Mutations in a minibinder against a DUF2087 domain-containing protein

The target was a DUF2087 domain-containing protein from Actinomycetes.

Target sequence: MTTEPNPTEQLPGDPERFLRNGRLEGMPRRWRDKLAVTRYLAARAMPVLLEPFTERELTDRLSELAQDPAGLRRAMVDQGLVQRTRDGAEYWRTERTEYDHP

Starting binder sequence: SPALERYLGILKEFFQNAVREVREAGDPRAGEKIGRIKALHAKHVELVRAVSKADDMRAILKGFWRDLNKVLNEPQS

Predicted complex (target, then binder):
């Protein structure tokens, strides 16, 4: 028997459930959970679209949100939330998320 | 120079993203806002071309971002 995705799969839940003491200690295994927590943390670390950060500035912010800040930064780029120069000199968020503050 | 090419590319990306935001918002002031964004882009391209240090170019980029942010945050009506 094939396993199907649950068609009533819960709306994006509170991604804070994956945090321990306000930090992500490990990336969730399910891709939907990974997407949700990465989008949540990107909005927290980079609250204003297009605001530019150096790699060090961004990593410093992410270190407050994740035990593996480089891994989180890679996930944000891989998911298309954050863009960067080819040489990594500048990073900026280009995509809105459901967790952006008004 | 490599720094110049880098920051001109970022200015172009920011310009394109700002125009997209205005259009996607359905803003009745879209034409006026896009005209101002074009002028800001042209101004900051000139500023970046007038300096030689990457740190100065980065400061100009941050100024561009701040000015774009003001336009994008103006009330729609």
């Amino acid at each position: 028997m094939t396993t199907e995705p649950n068609p009533t799969e819960q709306l994006p839940g509170d991604p804070e459930r994956f945090l321990r003491n306000g930090r992500l200690e490990g990336m969730p295994r399910r891709w939907r959970d990974k997407l949700a927590v990465t989008r949540y943390l990107a909005a927290r670390a980079m609250p204003v679209l297009l605001e530019p950060f150096t790699e060090r500035e961004l990593t410093d912010r992410l270190s407050e949100l994740a035990q593996d800040p480089a891994g989180l930064r890679r996930a944000m780029v891989d998911q298309g939330l954050v863009q960067r120069t080819r040489d990594g000199a500048e990073y900026w968020r280009t995509e809105r998320t459901e967790y952006d503050h008004p | 120079s490599p720094a110049l090419e880098r920051y001109l590319g970022i200015l172009k990306e920011f310009f394109q993203n700002a125009v997209r935001e205005v259009r996607e918002a359905g803003d009745p002031r879209a034409g006026e806002k896009i005209g101002r964004i074009k002028a800001l882009h042209a101004k900051h391209v000139e500023l970046v071309r007038a300096v030689s240090k990457a740190d100065d170019m980065r400061a100009i980029l941050k100024g561009f971002w701040r000015d774009l942010n003001k336009v994008l945050n103006e009330p729609q009506s």

All structures and binding effects described here were computed, and none was measured in an experiment.

The first round changed the binder's tryptophan 65 to asparagine and asparagine 69 to tyrosine, and computed binding went down sharply. In the starting design, Trp65 on helix 3 lay against the target's loop residues Val48, Leu50, Glu51 and Pro52 and hydrogen bonded to the backbone of Leu49, while binder Asn69 only grazed Val48. The variant could not be placed reliably on the target. Losing a large ring from this mostly nonpolar patch was the likely cause, although the tyrosine could have contributed.

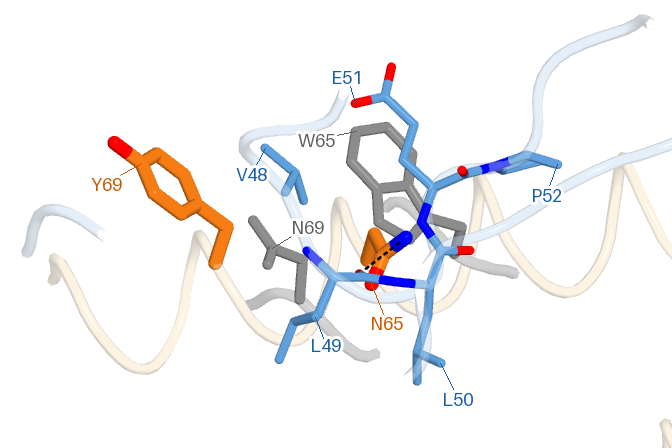
Tryptophan 65 to asparagine and asparagine 69 to tyrosine, with old side chains gray, new ones orange and target residues Val48 to Pro52 blue. Here and below, any dashes link polar atoms that lie close in one sampled model; the text counts only contacts that most of the models share.

Round two, again from the starting design, changed glutamate 13 to asparagine on helix 1, and the predicted effect was strongly positive. The glutamate had simply rested on target Trp92. Asparagine kept that contact and added hydrogen bonds to Trp92 and Gln83, both on target strands. The gain may have come from those bonds, or from replacing a negative charge beside an aromatic ring with a neutral amide. This variant became the parent sequence.

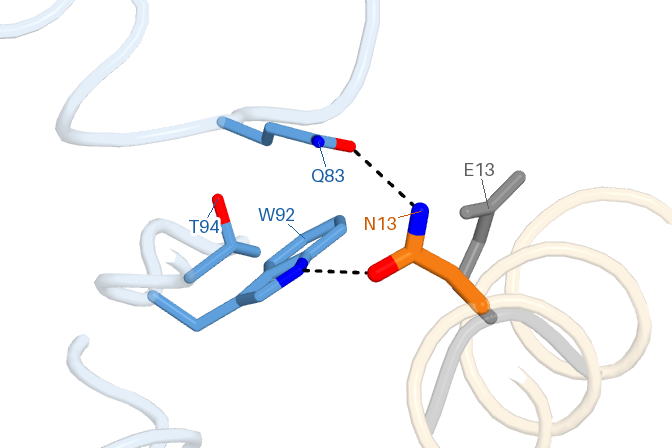
Glutamate 13 to asparagine, with target Gln83, Trp92 and Thr94.

In round three, arginine 58 to histidine on helix 3 was heavily disfavored by the calculation. The arginine had packed against target Thr54 and Glu90 and formed a salt bridge with the latter. With histidine, no dependable binding arrangement emerged. Being shorter and mostly uncharged, it probably could not replace that pairing.

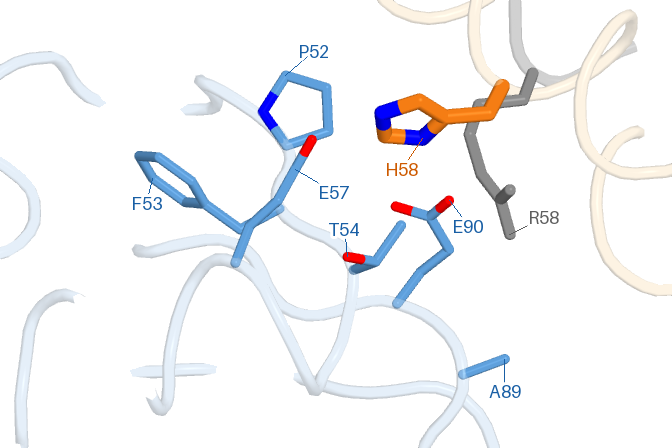
Arginine 58 to histidine, near target Thr54, Glu57 and Glu90.

Round four combined isoleucine 10 to methionine with phenylalanine 14 to leucine, both on helix 1, and was computed to be favorable. Methionine touched the same target residues as isoleucine: Thr85, Glu90 and Trp92. Leucine stayed on Trp92 but gave up the phenylalanine's contacts with target Leu50 and Pro52, and binder Asn13 lost its hydrogen bond to target Gln83. The contacts therefore did not explain the gain. Both mutations were carried forward.

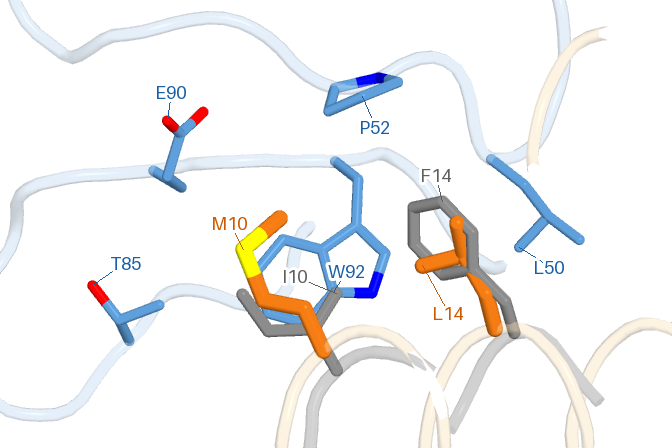
Isoleucine 10 to methionine and phenylalanine 14 to leucine, with target Leu50, Pro52, Thr85, Glu90 and Trp92.

Round five changed leucine 14 to phenylalanine and glycine 31 to proline, leaving computed binding about the same. The ring regained target Leu50 and Pro52, and the bond from binder Asn13 to target Gln83 returned. Position 31, on helix 2, had no lasting contact with the target either way. Unless the proline masked a benefit, the restored contacts were apparently worth little. Neither mutation was kept.

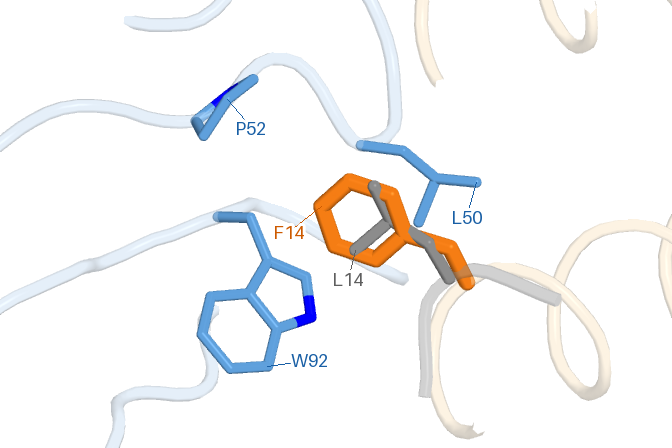
Leucine 14 to phenylalanine, beside target Leu50, Pro52 and Trp92.

In round six, asparagine 13 to histidine with tryptophan 65 to phenylalanine was predicted to be roughly neutral. Histidine still leaned on target Trp92, and phenylalanine covered the same loop residues as tryptophan, but the respective hydrogen bonds to Trp92 and the target's Leu49 backbone disappeared. This suggested that neither bond was essential. The parent sequence stayed as it was.

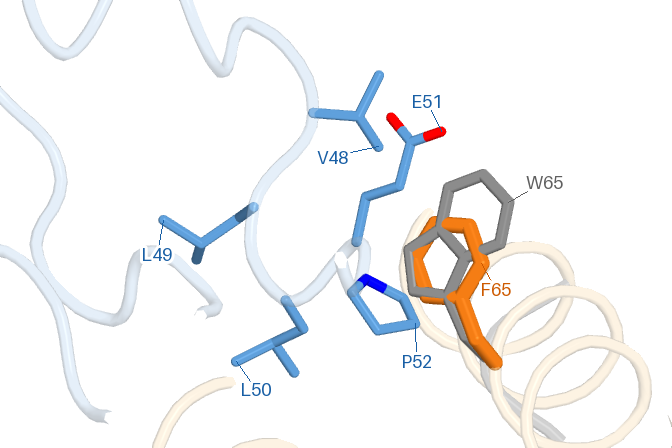
Tryptophan 65 to phenylalanine, with target residues Val48 to Pro52.

Round seven, arginine 58 to asparagine, was predicted to destabilize the complex severely. In this parent sequence, the arginine formed salt bridges with both Glu57 and Glu90 of the target and lay against Thr54. The variant had no trustworthy docked structure. Together with the histidine result, this pointed to a need for a long, positively charged side chain between the two carboxylates.

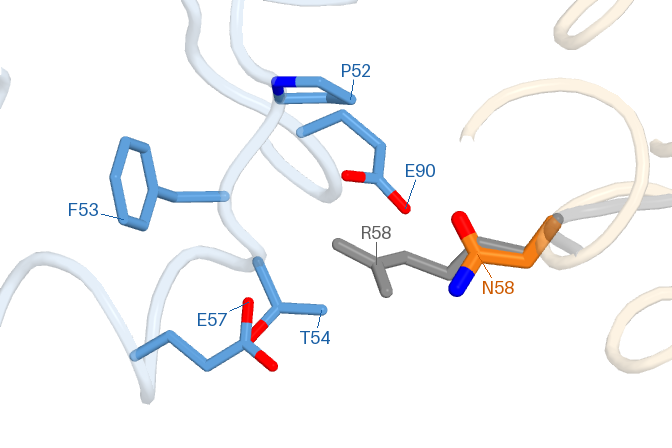
Arginine 58 to asparagine, overlaid on the parent sequence's pose, with target Thr54, Glu57 and Glu90.

Round eight paired leucine 14 to phenylalanine with arginine 20 to tyrosine, and the predicted effect was strongly negative. Binder Leu14 had touched target Trp92, while Arg20, further along helix 1, had hydrogen bonded to the backbone of target Thr94 and formed a salt bridge with Glu95. The variant's placement was too uncertain to read new contacts. Since Phe14 had been tolerated in round five, the likelier cause was the tyrosine, which lacked the arginine's charge.

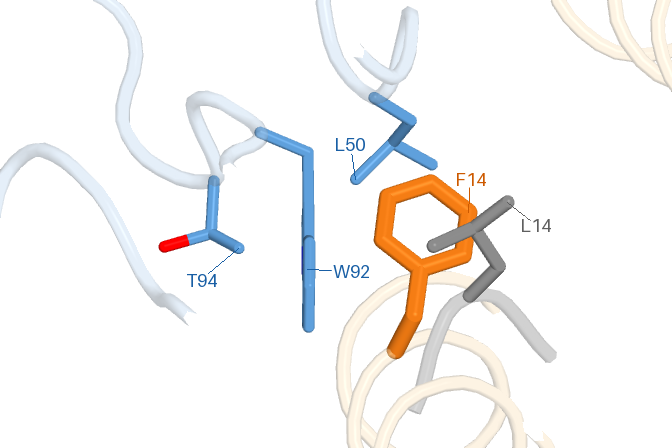
Leucine 14 to phenylalanine, overlaid on the parent sequence's pose, with target Leu50, Trp92 and Thr94.

In round nine, methionine 10 to valine with tryptophan 65 to phenylalanine was predicted to stabilize the complex. The smaller valine kept target Trp92 but no longer reached Thr85 or Glu90. Phenylalanine again covered the target loop without the backbone hydrogen bond, and binder Leu61 gained a contact with target Glu90. The neutral result with Phe65 in round six hinted that valine mattered here, but neither mutation was tested alone. Both entered the parent sequence.

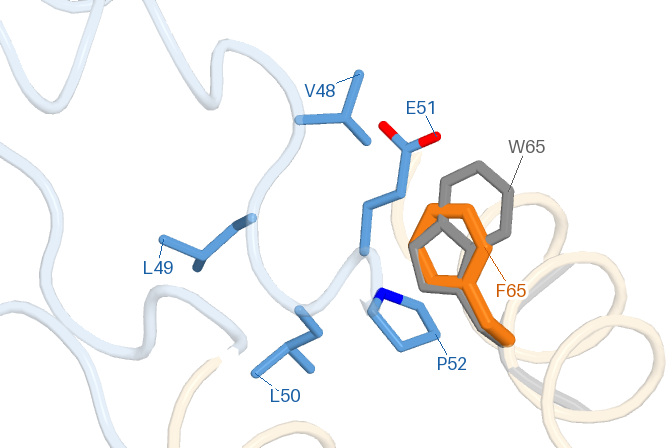
Tryptophan 65 to phenylalanine, alongside target Val48, Leu49, Leu50, Glu51 and Pro52.

Round ten changed asparagine 69 to methionine on helix 3, and computed binding hardly moved. Asparagine had brushed target Val48, and methionine made only glancing contact with Val48 and Leu49. The position seemed too peripheral for a longer nonpolar side chain to help, and the mutation was dropped.

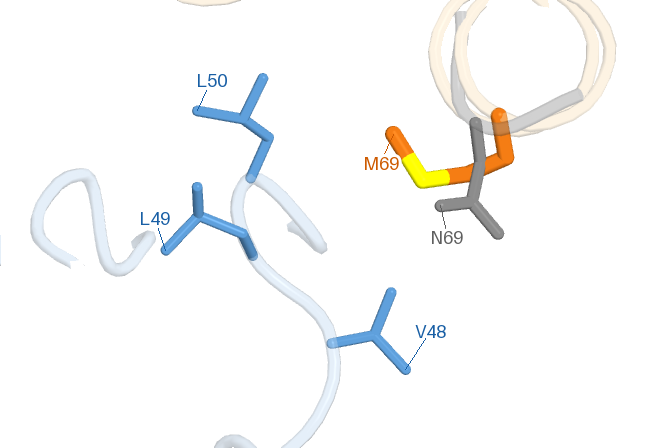
Asparagine 69 to methionine, near target Val48, Leu49 and Leu50.

Round eleven, asparagine 13 to proline with glutamate 21 to leucine, was neither favored nor disfavored by the calculation. Proline touched target Trp92 without a hydrogen bond. Binder Glu21 had lain against target Leu49 and formed a salt bridge with Arg96, whereas leucine contacted Leu49 and Leu50. Elsewhere, binder Asn17 gained a hydrogen bond to target Gln83, while binder Arg6 and Leu61 lost touch with target Thr85 and Glu90, respectively. Proline usually strains a helix, so gains and losses may have cancelled. The pair was not retained.

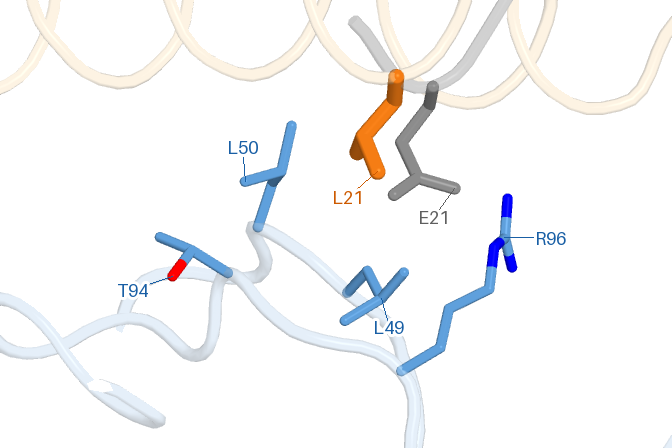
Glutamate 21 to leucine, with target Leu49, Leu50, Thr94 and Arg96.

Round twelve combined asparagine 17 to valine with glutamate 21 to leucine, both on helix 1, with no appreciable predicted effect. Valine sat against target Leu50 and Thr94 just as asparagine had. Leucine kept target Leu49 and lost the salt bridge to Arg96, suggesting that this bridge was dispensable or that nonpolar packing made up for it. The parent sequence was unchanged.

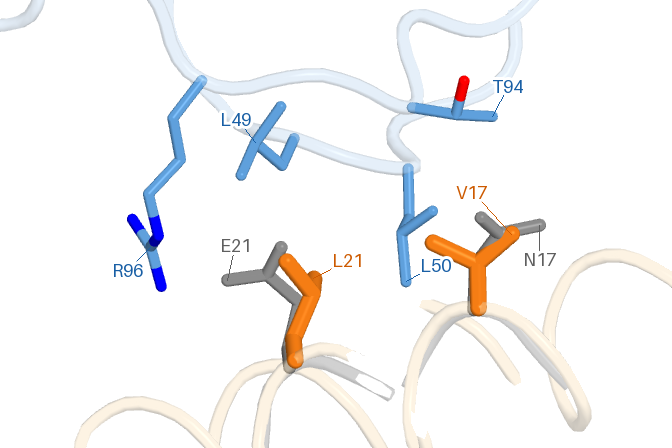
Asparagine 17 to valine and glutamate 21 to leucine, with target Leu49, Leu50, Thr94 and Arg96.

In round thirteen, leucine 61 to valine with phenylalanine 65 to tyrosine was computed to be highly unfavorable. Binder Leu61 had contacted target Pro52 and Glu90, and Phe65, one helical turn away, had covered target Val48, Leu50, Glu51 and Pro52. No reliable complex was obtained for the variant. Valine may have been too short to fill the space, or the tyrosine hydroxyl may have been buried without a partner, and this round could not separate the two.

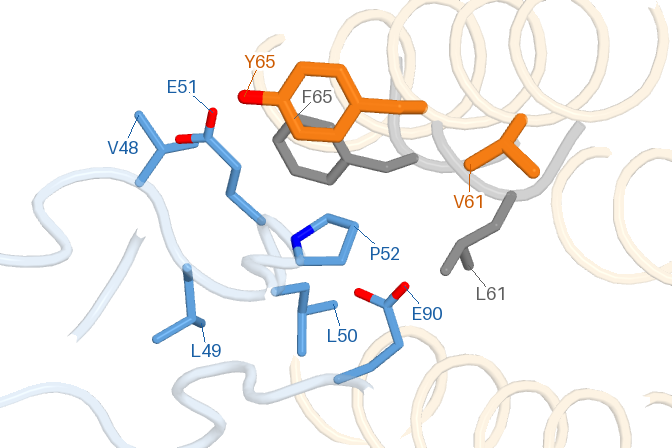
Leucine 61 to valine and phenylalanine 65 to tyrosine, overlaid on the parent sequence's pose, with target Val48 to Pro52 and Glu90.

Round fourteen made the mutation asparagine 17 to valine alone, and computed binding stayed level. The contacts with target Leu50 and Thr94 persisted, while binder Arg6 gained packing against target Asp87 and binder Leu14 reached Leu50. Position 17 appeared to accept a small polar or nonpolar side chain equally well, and the asparagine remained.

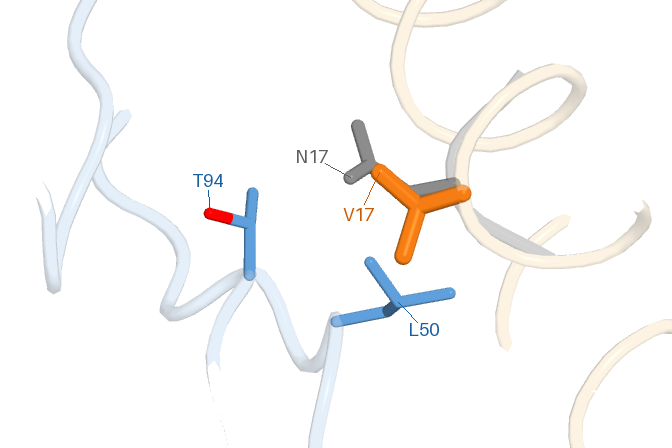
Asparagine 17 to valine, beside target Leu50 and Thr94.

Round fifteen changed asparagine 13 to arginine and asparagine 17 to valine, and the predicted effect was negligible. Arginine rested on target Trp92 without the hydrogen bond, valine kept target Leu50 and Thr94, and binder Leu14 again reached Leu50. Histidine, proline and arginine had now all been tolerated at position 13, each alongside another mutation, so the gain in round two probably owed more to removing glutamate than to adding hydrogen bonds. Neither mutation was adopted.

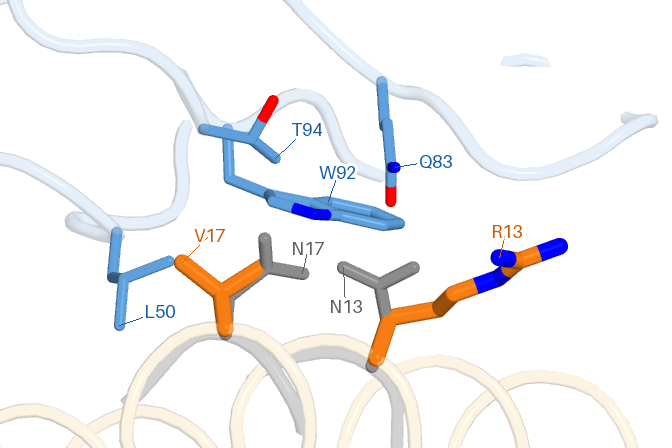
Asparagine 13 to arginine and asparagine 17 to valine, with target Leu50, Gln83, Trp92 and Thr94.

In round sixteen, glutamate 21 to leucine with lysine 53 to glycine was computed to be about neutral. Leucine kept target Leu49 and traded the Arg96 salt bridge for contact with Leu50, apparently an even exchange. Position 53, in a binder loop, made no persistent target contact before or after. The parent sequence was retained.

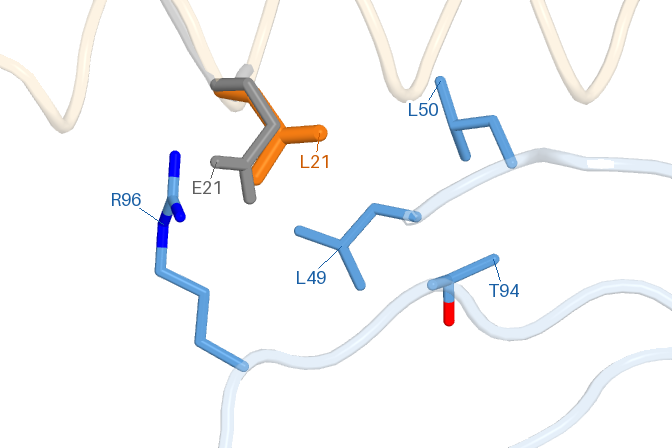
Glutamate 21 to leucine, near target Leu49, Leu50, Thr94 and Arg96.

The highest-ranked design was that of round nine, whose predicted binding was far better than that of the start. Its net mutations were isoleucine 10 to valine, glutamate 13 to asparagine, phenylalanine 14 to leucine and tryptophan 65 to phenylalanine.

Final binder sequence: SPALERYLGVLKNLFQNAVREVREAGDPRAGEKIGRIKALHAKHVELVRAVSKADDMRAILKGFFRDLNKVLNEPQS

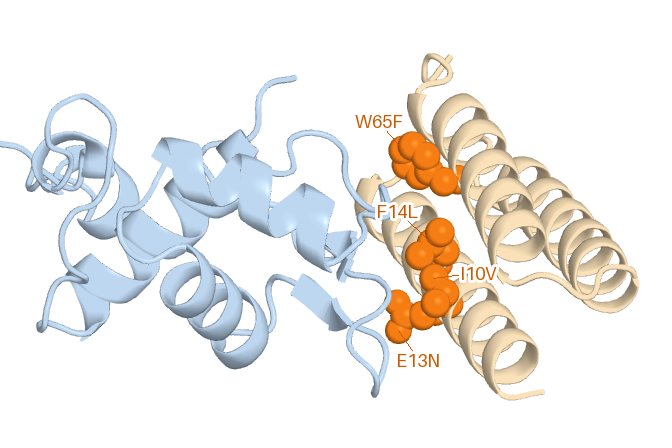
The final complex, with the target pale blue, the binder pale orange and the side chains that differ from the start as orange spheres.

Overall, the predictions favored a binder that met the target's acidic residues with arginines and covered its nonpolar patches. Arg58, paired with target Glu57 and Glu90, had the clearest support, and Arg20, at target Thr94 and Glu95, probably mattered too. Binder Arg6 and Tyr7 engaged target Asp87 and Glu90, respectively, but were never varied. Over the target loop from Val48 to Pro52, the calculations favored phenylalanine or tryptophan at binder position 65, with leucine at 61. Around target Trp92, the best predicted combination was valine at 10, asparagine at 13 and leucine at 14, although the latter two tolerated alternatives. Binder positions 17 and 21 were permissive, and methionine at 69 added nothing. The predictions argued against glutamate at 13 and histidine or asparagine at 58 and, on the less certain evidence of paired mutations, against tyrosine at 20, valine at 61, and asparagine or tyrosine at 65.